The target is a PadR family transcriptional regulator from Bacillota: MENNLQKHIPLTETMFLVLFTMLEENYGYKVSQDVEEITNGRIILGPGTLYGAINNLNKKGWIKLVNKDNSGKKVYIATDIGRELVSLEIKRMRNLVLKGEKKVKKEEDYE

The starting binder is a nanobody, numbered sequentially along its chain: QVQLVESGGGLVQAGGSLRLSCAASERTDSIDIMGWFRQAPGKEREFVAAIWWKGGGPDYADSVKGRFTISRDNNKNTISLQMNSLKPEDTAVYYCAAMWDVGEATDPSDYDHWGQGTQVTVSS

Predicted structure:
């Protein structure tokens, strides 16, 4: 049952990015900044949108609350299931990228 | 402890504009989220807009999207709410609020600090 994680793939981009930023311990505000940085400003998560993603990932057991930082703010980390889902999603995207690059490069290079 | 002070309320004709401001006191670096709520007579306090205090984007209630804009000024330790195309339904006391750690931005019970409110009245 735990090995059948393929059914959760693909992840939405927001869910993937939030989960990805929690492969190491992270907290809400910093997650929003990390997502903006990773996407070069394309994705800017508002507070409600981020809370919705955190709540959803937590209910699914893909992240967990691990501690509070020095200021008392909640700190999360991806669970083993969450880490595996990130890996599966990366593999899926890598395969599509490889195929797409070959097709697009053929058209542009040989015109 | 942070103190929040709203300003900019008043009386305006339907279709007009107002700009509200909220000044925050010291220790604002620990606040994650600032928000605006409003309360009409006989109704519960409702979410209007929220923004990351230190940087980042906003969220809006559906009823104000496209008409209201929340913004932040780090140099002045303030947030603002630009309200355009005002309607009589926007008449309410508007409150500034702060949330220490990320939570449900639309739920007033998740906010830790509140201003005293400023009245906005939109006449038809």
């Amino acid at each position: 049952m735990e090995n059948n994680l393929q059914k959760h793939i693909p992840l939405t981009e927001t869910m993937f990015l939030v989960l990805f930023t929690m492969l190491e311990e992270n907290y809400g505000y910093k997650v929003s900044q990390d997502v903006e940085e990773i996407t070069n400003g394309r994705i800017i998560l508002g507070p409600g949108t981020l809370y919705g993603a955190i709540n959803n990932l937590n209910k699914k057991g893909w992240i967990k609350l691990v501690n509070k930082d020095n200021s008392g703010k909640k700190v999360y980390i991806a669970t083993d299931i969450g880490r595996e889902l990130v890996s599966l999603e990366i593999k899926r995207m890598r395969n599509l990228v490889l195929k797409g690059e070959k097709k697009v490069k053929k058209e542009e290079d040989y015109e | 402890q942070v103190q929040l002070v709203e300003s900019g309320g008043g009386l305006v004709q339907a279709g007009g504009s107002l700009r509200l401001s909220c000044a925050a006191s010291e220790r604002t670096d620990s606040i994650d989220i600032m928000g605006w709520f409003r309360q009409a007579p006989g109704k519960e306090r409702e979410f209007v807009a929220a923004i990351w205090w230190k940087g980042g984007g906003p969220d809006y209630a559906d009823s104000v999207k496209g008409r209201f804009t929340i913004s932040r000024d780090n140099n002045k330790n303030t947030i603002s709410l630009q309200m355009n195309s005002l309607k009589p339904e926007d008449t309410a006391v508007y409150y500034c609020a702060a949330m220490w750690d990320v939570g449900e931005a639309t739920d007033p019970s998740d906010y830790d600090h509140w201003g005293q409110g400023t009245q906005v009245t939109v006449s038809s």

All structures and binding effects here are computational predictions, not experimental measurements.

## Mutant 1: W52->Y

Making the W52->Y edit should weaken binding greatly. In the parent, this CDR2 tryptophan lies against target Y29, S32, G46, P47 and L50 and hydrogen-bonds to the backbone of L45. The mutant has no reliable predicted complex. Tyrosine's hydroxyl may fit this closely surrounded site poorly, and W52 stays.

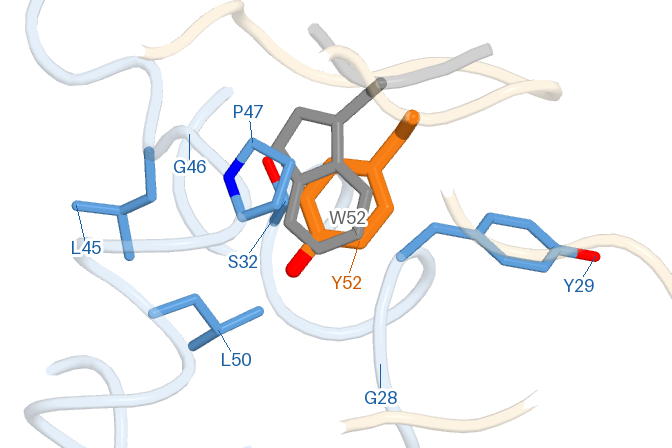
W52->Y near target Y29, L45, P47 and L50, with the old side chain gray, the new one orange and target residues blue. Each close-up shows one of several predicted models, with close polar atoms joined by dashes; a bond that most other predictions lack is treated as absent in the text.

## Mutant 2: P58->I

In the P58->I mutant, predicted binding is stronger than in the parent. Proline and isoleucine both only graze target G46 and P47, so contacts do not explain the gain. Releasing proline's backbone constraint may help CDR2 settle. This mutant becomes the parent.

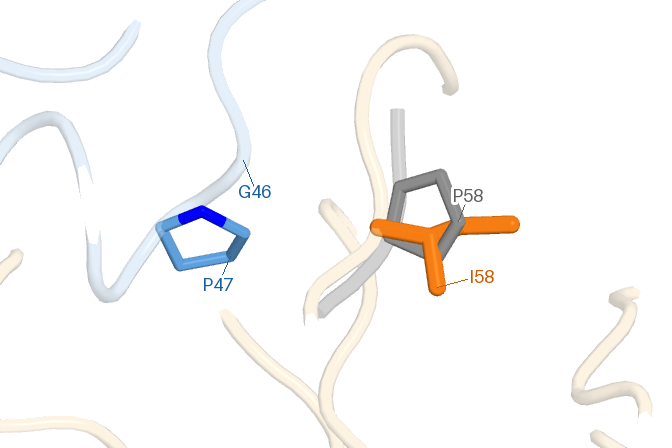
P58->I beside target G46 and P47.

## Mutant 3: D32->P + D101->E

In brief, the prediction for D32->P + D101->E is much worse. The parent's D32 in CDR1 forms a salt bridge with target K73. Its D101 in CDR3 rests against K73, hydrogen-bonds to the backbone of K74 and pairs with that lysine's charge. Proline removes one acid and glutamate lengthens the other, and the mutant cannot be placed with confidence. Either edit could be responsible, and neither is kept.

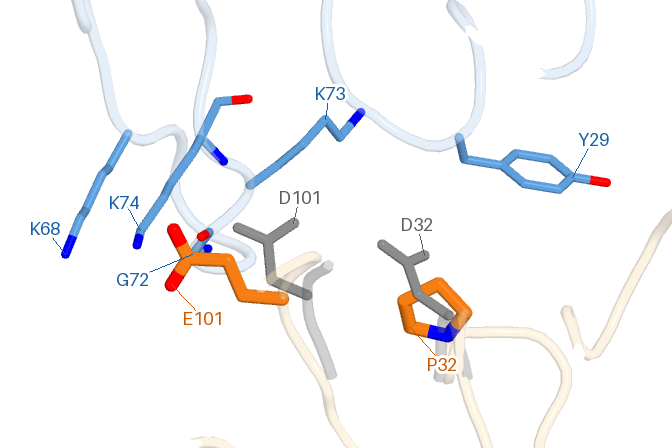
D32->P + D101->E around target K73 and K74.

## Mutant 4: D101->S

Against the target, D101->S is predicted to perform worse than the parent. Serine only brushes target G72, giving up aspartate's contacts with K73 and K74. Binder S30 and K54 also lose backbone hydrogen bonds to target K73 and Y29, and D32 no longer lies against K73. The aspartate seems to steady the interface well beyond its own position, and it stays.

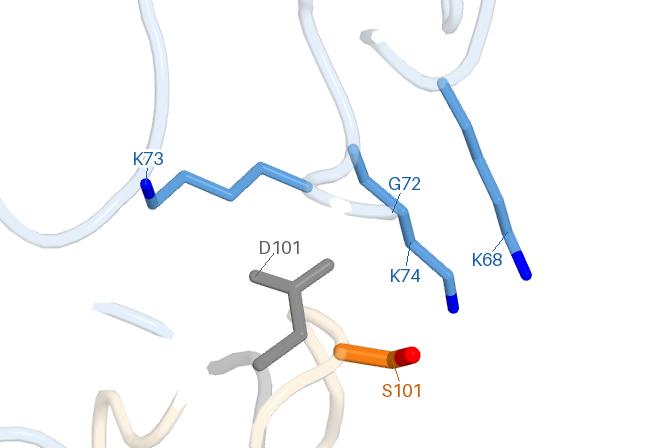
D101->S near target G72, K73 and K74.

## Mutant 5: K54->Y + D101->W

With K54->Y + D101->W, predicted binding moves sharply downward. The parent's K54 in CDR2 lies along target Y29 and hydrogen-bonds to it through the backbone, while D101 holds K73 and K74. No dependable complex emerges with the two aromatics. Replacing the acid with a bulky ring is a plausible cause, but the tyrosine may contribute too. Both edits are dropped.

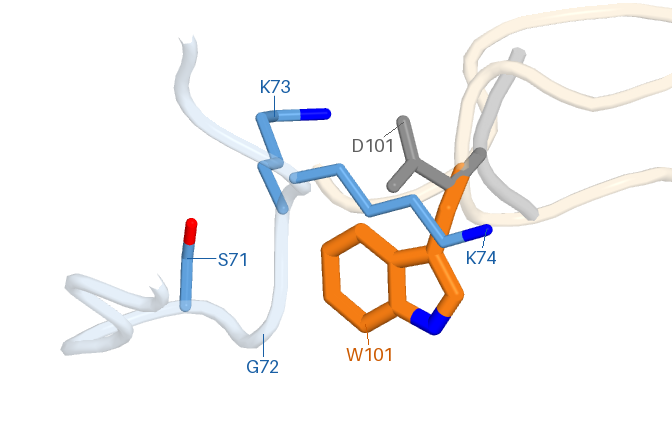
D101->W beside target S71, G72, K73 and K74.

## Mutant 6: D32->Q

Introducing D32->Q should make binding weaker. Neutral glutamine loses the salt bridge to target K73 and makes only glancing contact with Y27, Y29 and K73. Binder S30 and W100 also lose their backbone hydrogen bonds to K73. This suggests that the charge pair holds the lysine where other groups can reach it, so D32 stays.

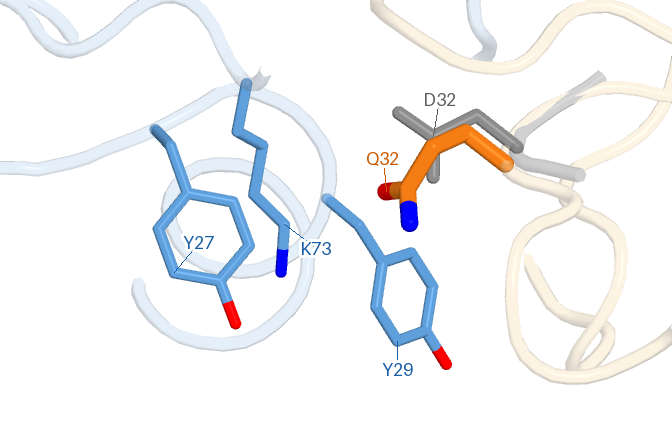
D32->Q among target Y27, Y29 and K73.

## Mutant 7: G57->Q + E104->K

In the G57->Q + E104->K mutant, modelled binding is far weaker than in the parent. G57 in CDR2 skims target I44 through P47, and E104 in CDR3 rests on target Y51. The mutant yields no trustworthy binding mode. Glutamine may crowd the target loop, or the charge reversal may be unwelcome near K73 and K74. The effects cannot be separated, and neither edit is kept.

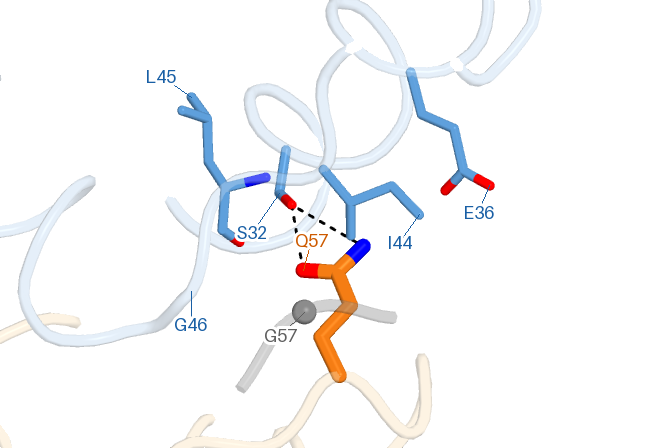
G57->Q near target I44, L45 and G46.

## Mutant 8: G57->T + D101->I

The short verdict on G57->T + D101->I is a much worse prediction. Branched side chains replace both the glycine beside target I44 through P47 and the acid that binds K74, and the complex becomes uncertain. Isoleucine can supply neither of aspartate's polar interactions, which could account for the result without any help from threonine. The parent is unchanged.

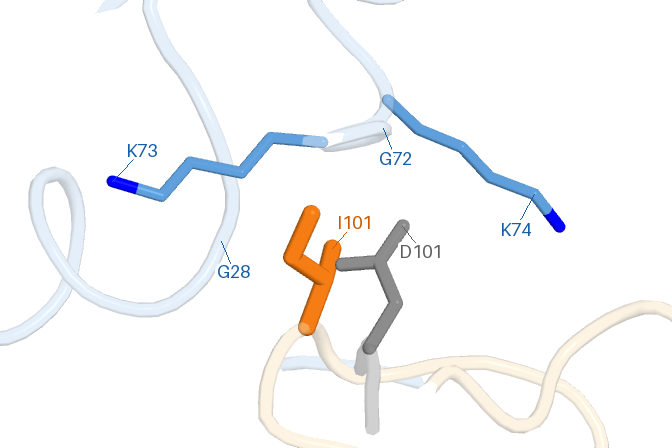
D101->I near target G28, G72, K73 and K74.

## Mutant 9: S30->T + E104->D

S30->T + E104->D is expected to outperform the parent against the target. T30 in CDR1 keeps serine's backbone hydrogen bond to target K73, and D104 sits against Y51 as glutamate did. Both edits preserve the chemistry with slightly less flexible side chains, but the unchanged contacts do not show why the pair helps or which edit matters. Both are carried forward.

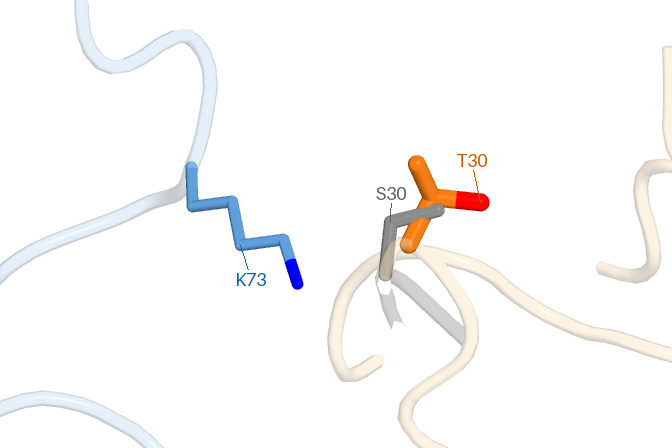
S30->T beside target K73.

## Mutant 10: K54->R + A105->V

For K54->R + A105->V, the direction of predicted binding is upward. R54 retains lysine's contact and backbone hydrogen bond with target Y29. In CDR3, V105 reaches target G48 as well as P47, which alanine already touched, and binder V102 gains contact with Y51. Meanwhile, W52 loses a hydrogen bond to target S32, and W100 loses contact with G72.

Fuller nonpolar coverage of the helix running from P47 to Y51 may outweigh those losses, though neither edit is tested alone. The pair joins the parent.

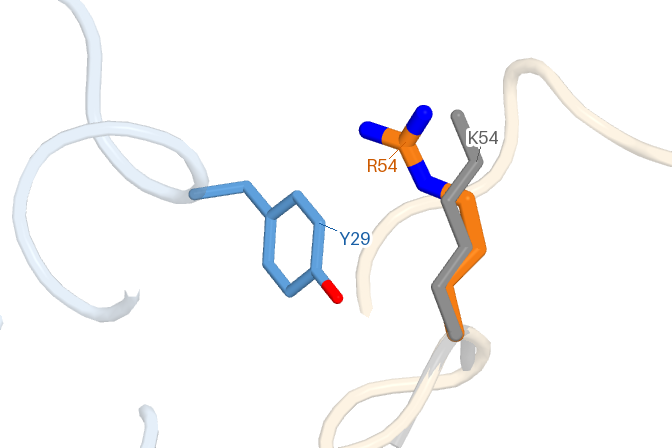
K54->R against target Y29.

## Mutant 11: W52->F + G55->K

Adding W52->F + G55->K should leave binding about the same. F52 touches the same five target residues as tryptophan but cannot hydrogen-bond to L45. K55 in CDR2 keeps glycine's backbone hydrogen bond to Y29, adds one to Q33 and forms a salt bridge with E36.

Elsewhere, binder G57 gains a backbone hydrogen bond with target L45, V102 reaches L50, D32 trades close contact with K73 for Y29, and R54 loses its hydrogen bond to Y29. Phenylalanine's tolerance hints that tyrosine's trouble is its hydroxyl more than its smaller ring, although the surrounding sequences differ. Neither edit is kept.

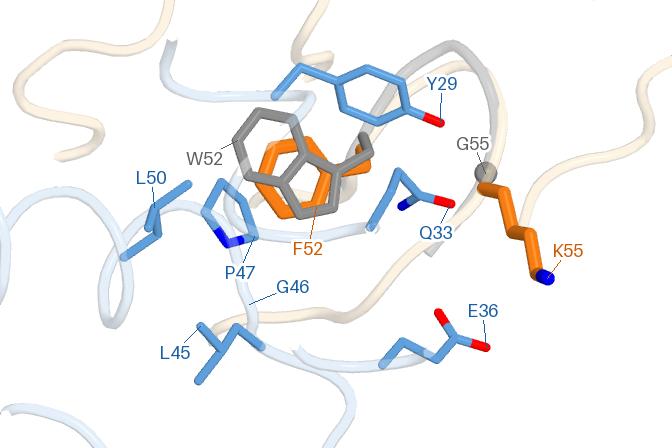
W52->F + G55->K with target Y29, Q33, E36, P47 and L50.

## Mutant 12: G56->P

In the G56->P mutant, predicted binding is about as strong as in the parent. Proline settles against target I44, which this CDR2 glycine scarcely reaches, and binder W52 regains its hydrogen bond to target S32. The loop evidently accepts a rigid residue here, but the extra contacts bring no clear benefit. G56 stays.

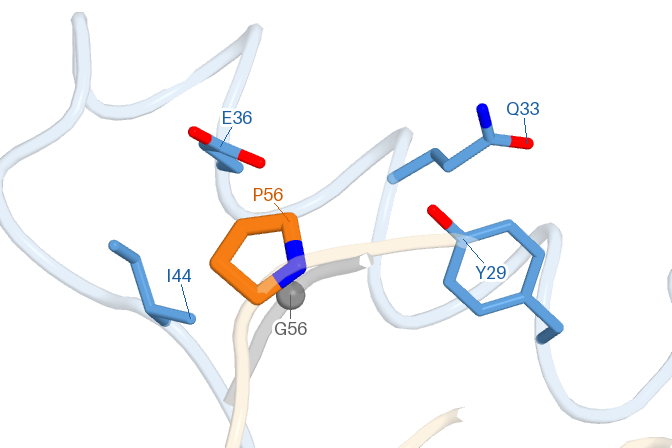
G56->P near target Y29, Q33, E36 and I44.

## Mutant 13: G55->K

In a word, the prediction for G55->K alone is neutral. Lysine again adds the hydrogen bond to target Q33 and the salt bridge to E36, while binder R54 again loses its backbone hydrogen bond to Y29. The gains and loss may cancel, and a surface salt bridge often adds little because water competes for both charges. The edit is not kept.

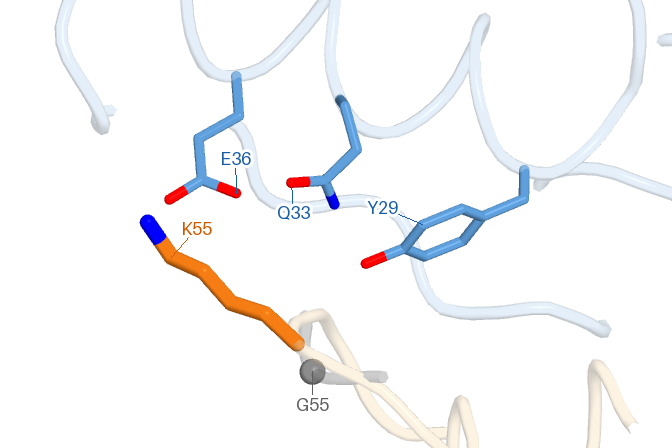
G55->K with target Y29, Q33 and E36.

## Mutant 14: G103->R

G103->R is predicted to perform on par with the parent. The CDR3 glycine grazes target Y51, and arginine adds only a light touch on K74. Neighboring binder V102 loses its contact with G28 and its backbone hydrogen bond to K74. There appears to be room for a long side chain but no useful partner for it, so G103 stays.

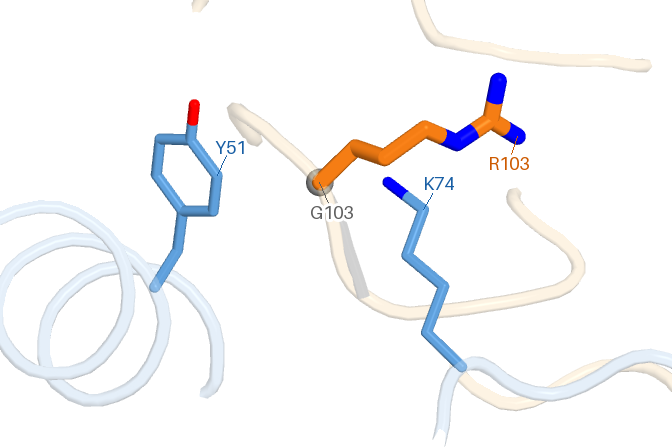
G103->R near target Y51 and K74.

## Mutant 15: G57->L

With G57->L, predicted binding drops steeply. Glycine lies lightly along target I44 through P47, whereas the leucine mutant has no credible modelled complex. This single edit shows that a change at position 57 is enough to upset the prediction, consistent with the pairs containing Q57 and T57. The site probably lacks room for a side chain or needs a backbone shape that favors glycine. G57 stays.

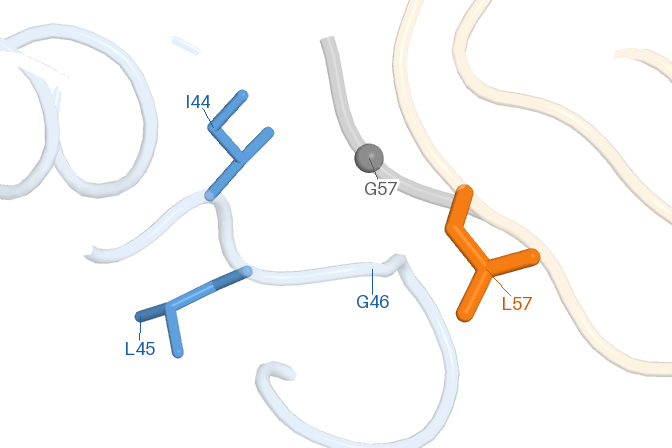
G57->L beside target I44, L45 and G46.

## Mutant 16: G55->K + G103->R

Combining G55->K + G103->R should make little difference to binding. K55 again engages target Y29, Q33 and E36, and R103 brushes Y51 and K74. Binder R54 and V102 lose their backbone hydrogen bonds to Y29 and K74, respectively, as in the single mutants. Two neutral edits remain neutral together, and neither is kept.

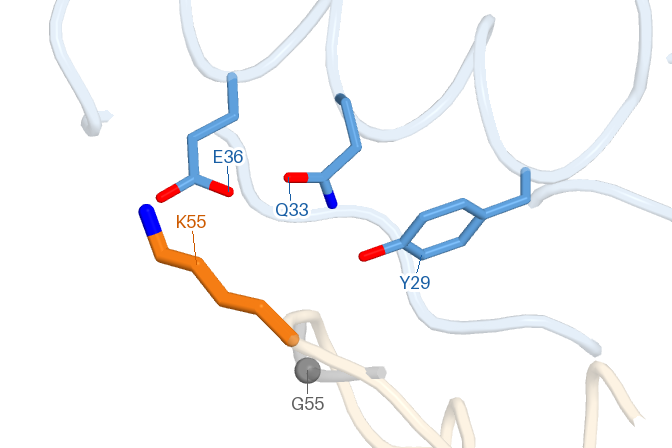
G55->K near target Y29, Q33 and E36.

## The resulting design

The best design overall comes from mutant 10: QVQLVESGGGLVQAGGSLRLSCAASERTDTIDIMGWFRQAPGKEREFVAAIWWRGGGIDYADSVKGRFTISRDNNKNTISLQMNSLKPEDTAVYYCAAMWDVGDVTDPSDYDHWGQGTQVTVSS

It carries S30->T + K54->R + P58->I + E104->D + A105->V. Its predicted binding is far better than that of the starting nanobody, and its interface is modelled with confidence.

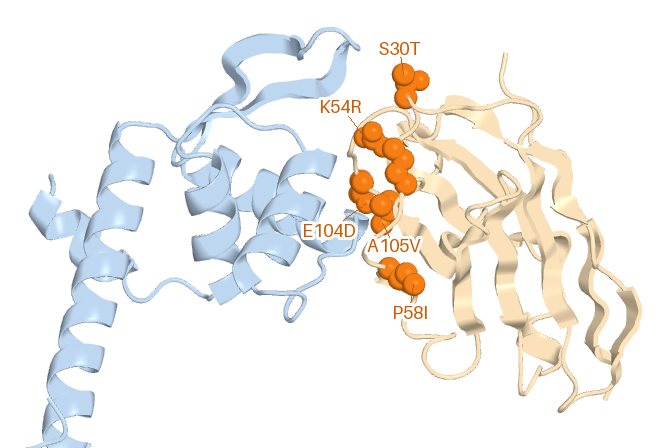
The whole final complex, with the target pale blue, the binder pale orange and side chains that differ from the start as orange spheres.

## What this target wants

At target K73 and K74, the predictions favor aspartates at binder positions 32 and 101. D32 pairs with K73, while D101 lies against K73 and hydrogen-bonds to the K74 backbone. Backbone hydrogen bonds from binder T30, W100 and V102 complete this network. Replacing either acid alone with a neutral polar residue weakens predicted binding.

For the patch formed by target Y29, S32, G46, P47 and L50, the predictions favor an aromatic without a hydroxyl at binder position 52: tryptophan, or phenylalanine at least alongside K55. Binder R54 and the backbone of G55 engage Y29. Along the helix from P47 to Y51, the best design uses nonpolar I33, V102 and V105, with D104 against Y51 and D59 hydrogen-bonding to G48 and T49. Of these, I33, D59 and V102 are never varied, so their preferences are unknown.

The predictions also favor keeping glycine at binder position 57 and isoleucine over proline at 58. The other gains come from pairs of conservative edits, at 30 and 104 and at 54 and 105. K55, P56 and R103 are tolerated, but their added contacts bring no predicted advantage. The main things to avoid are tyrosine at 52, added bulk at 57 and loss of either aspartate facing the target's lysines.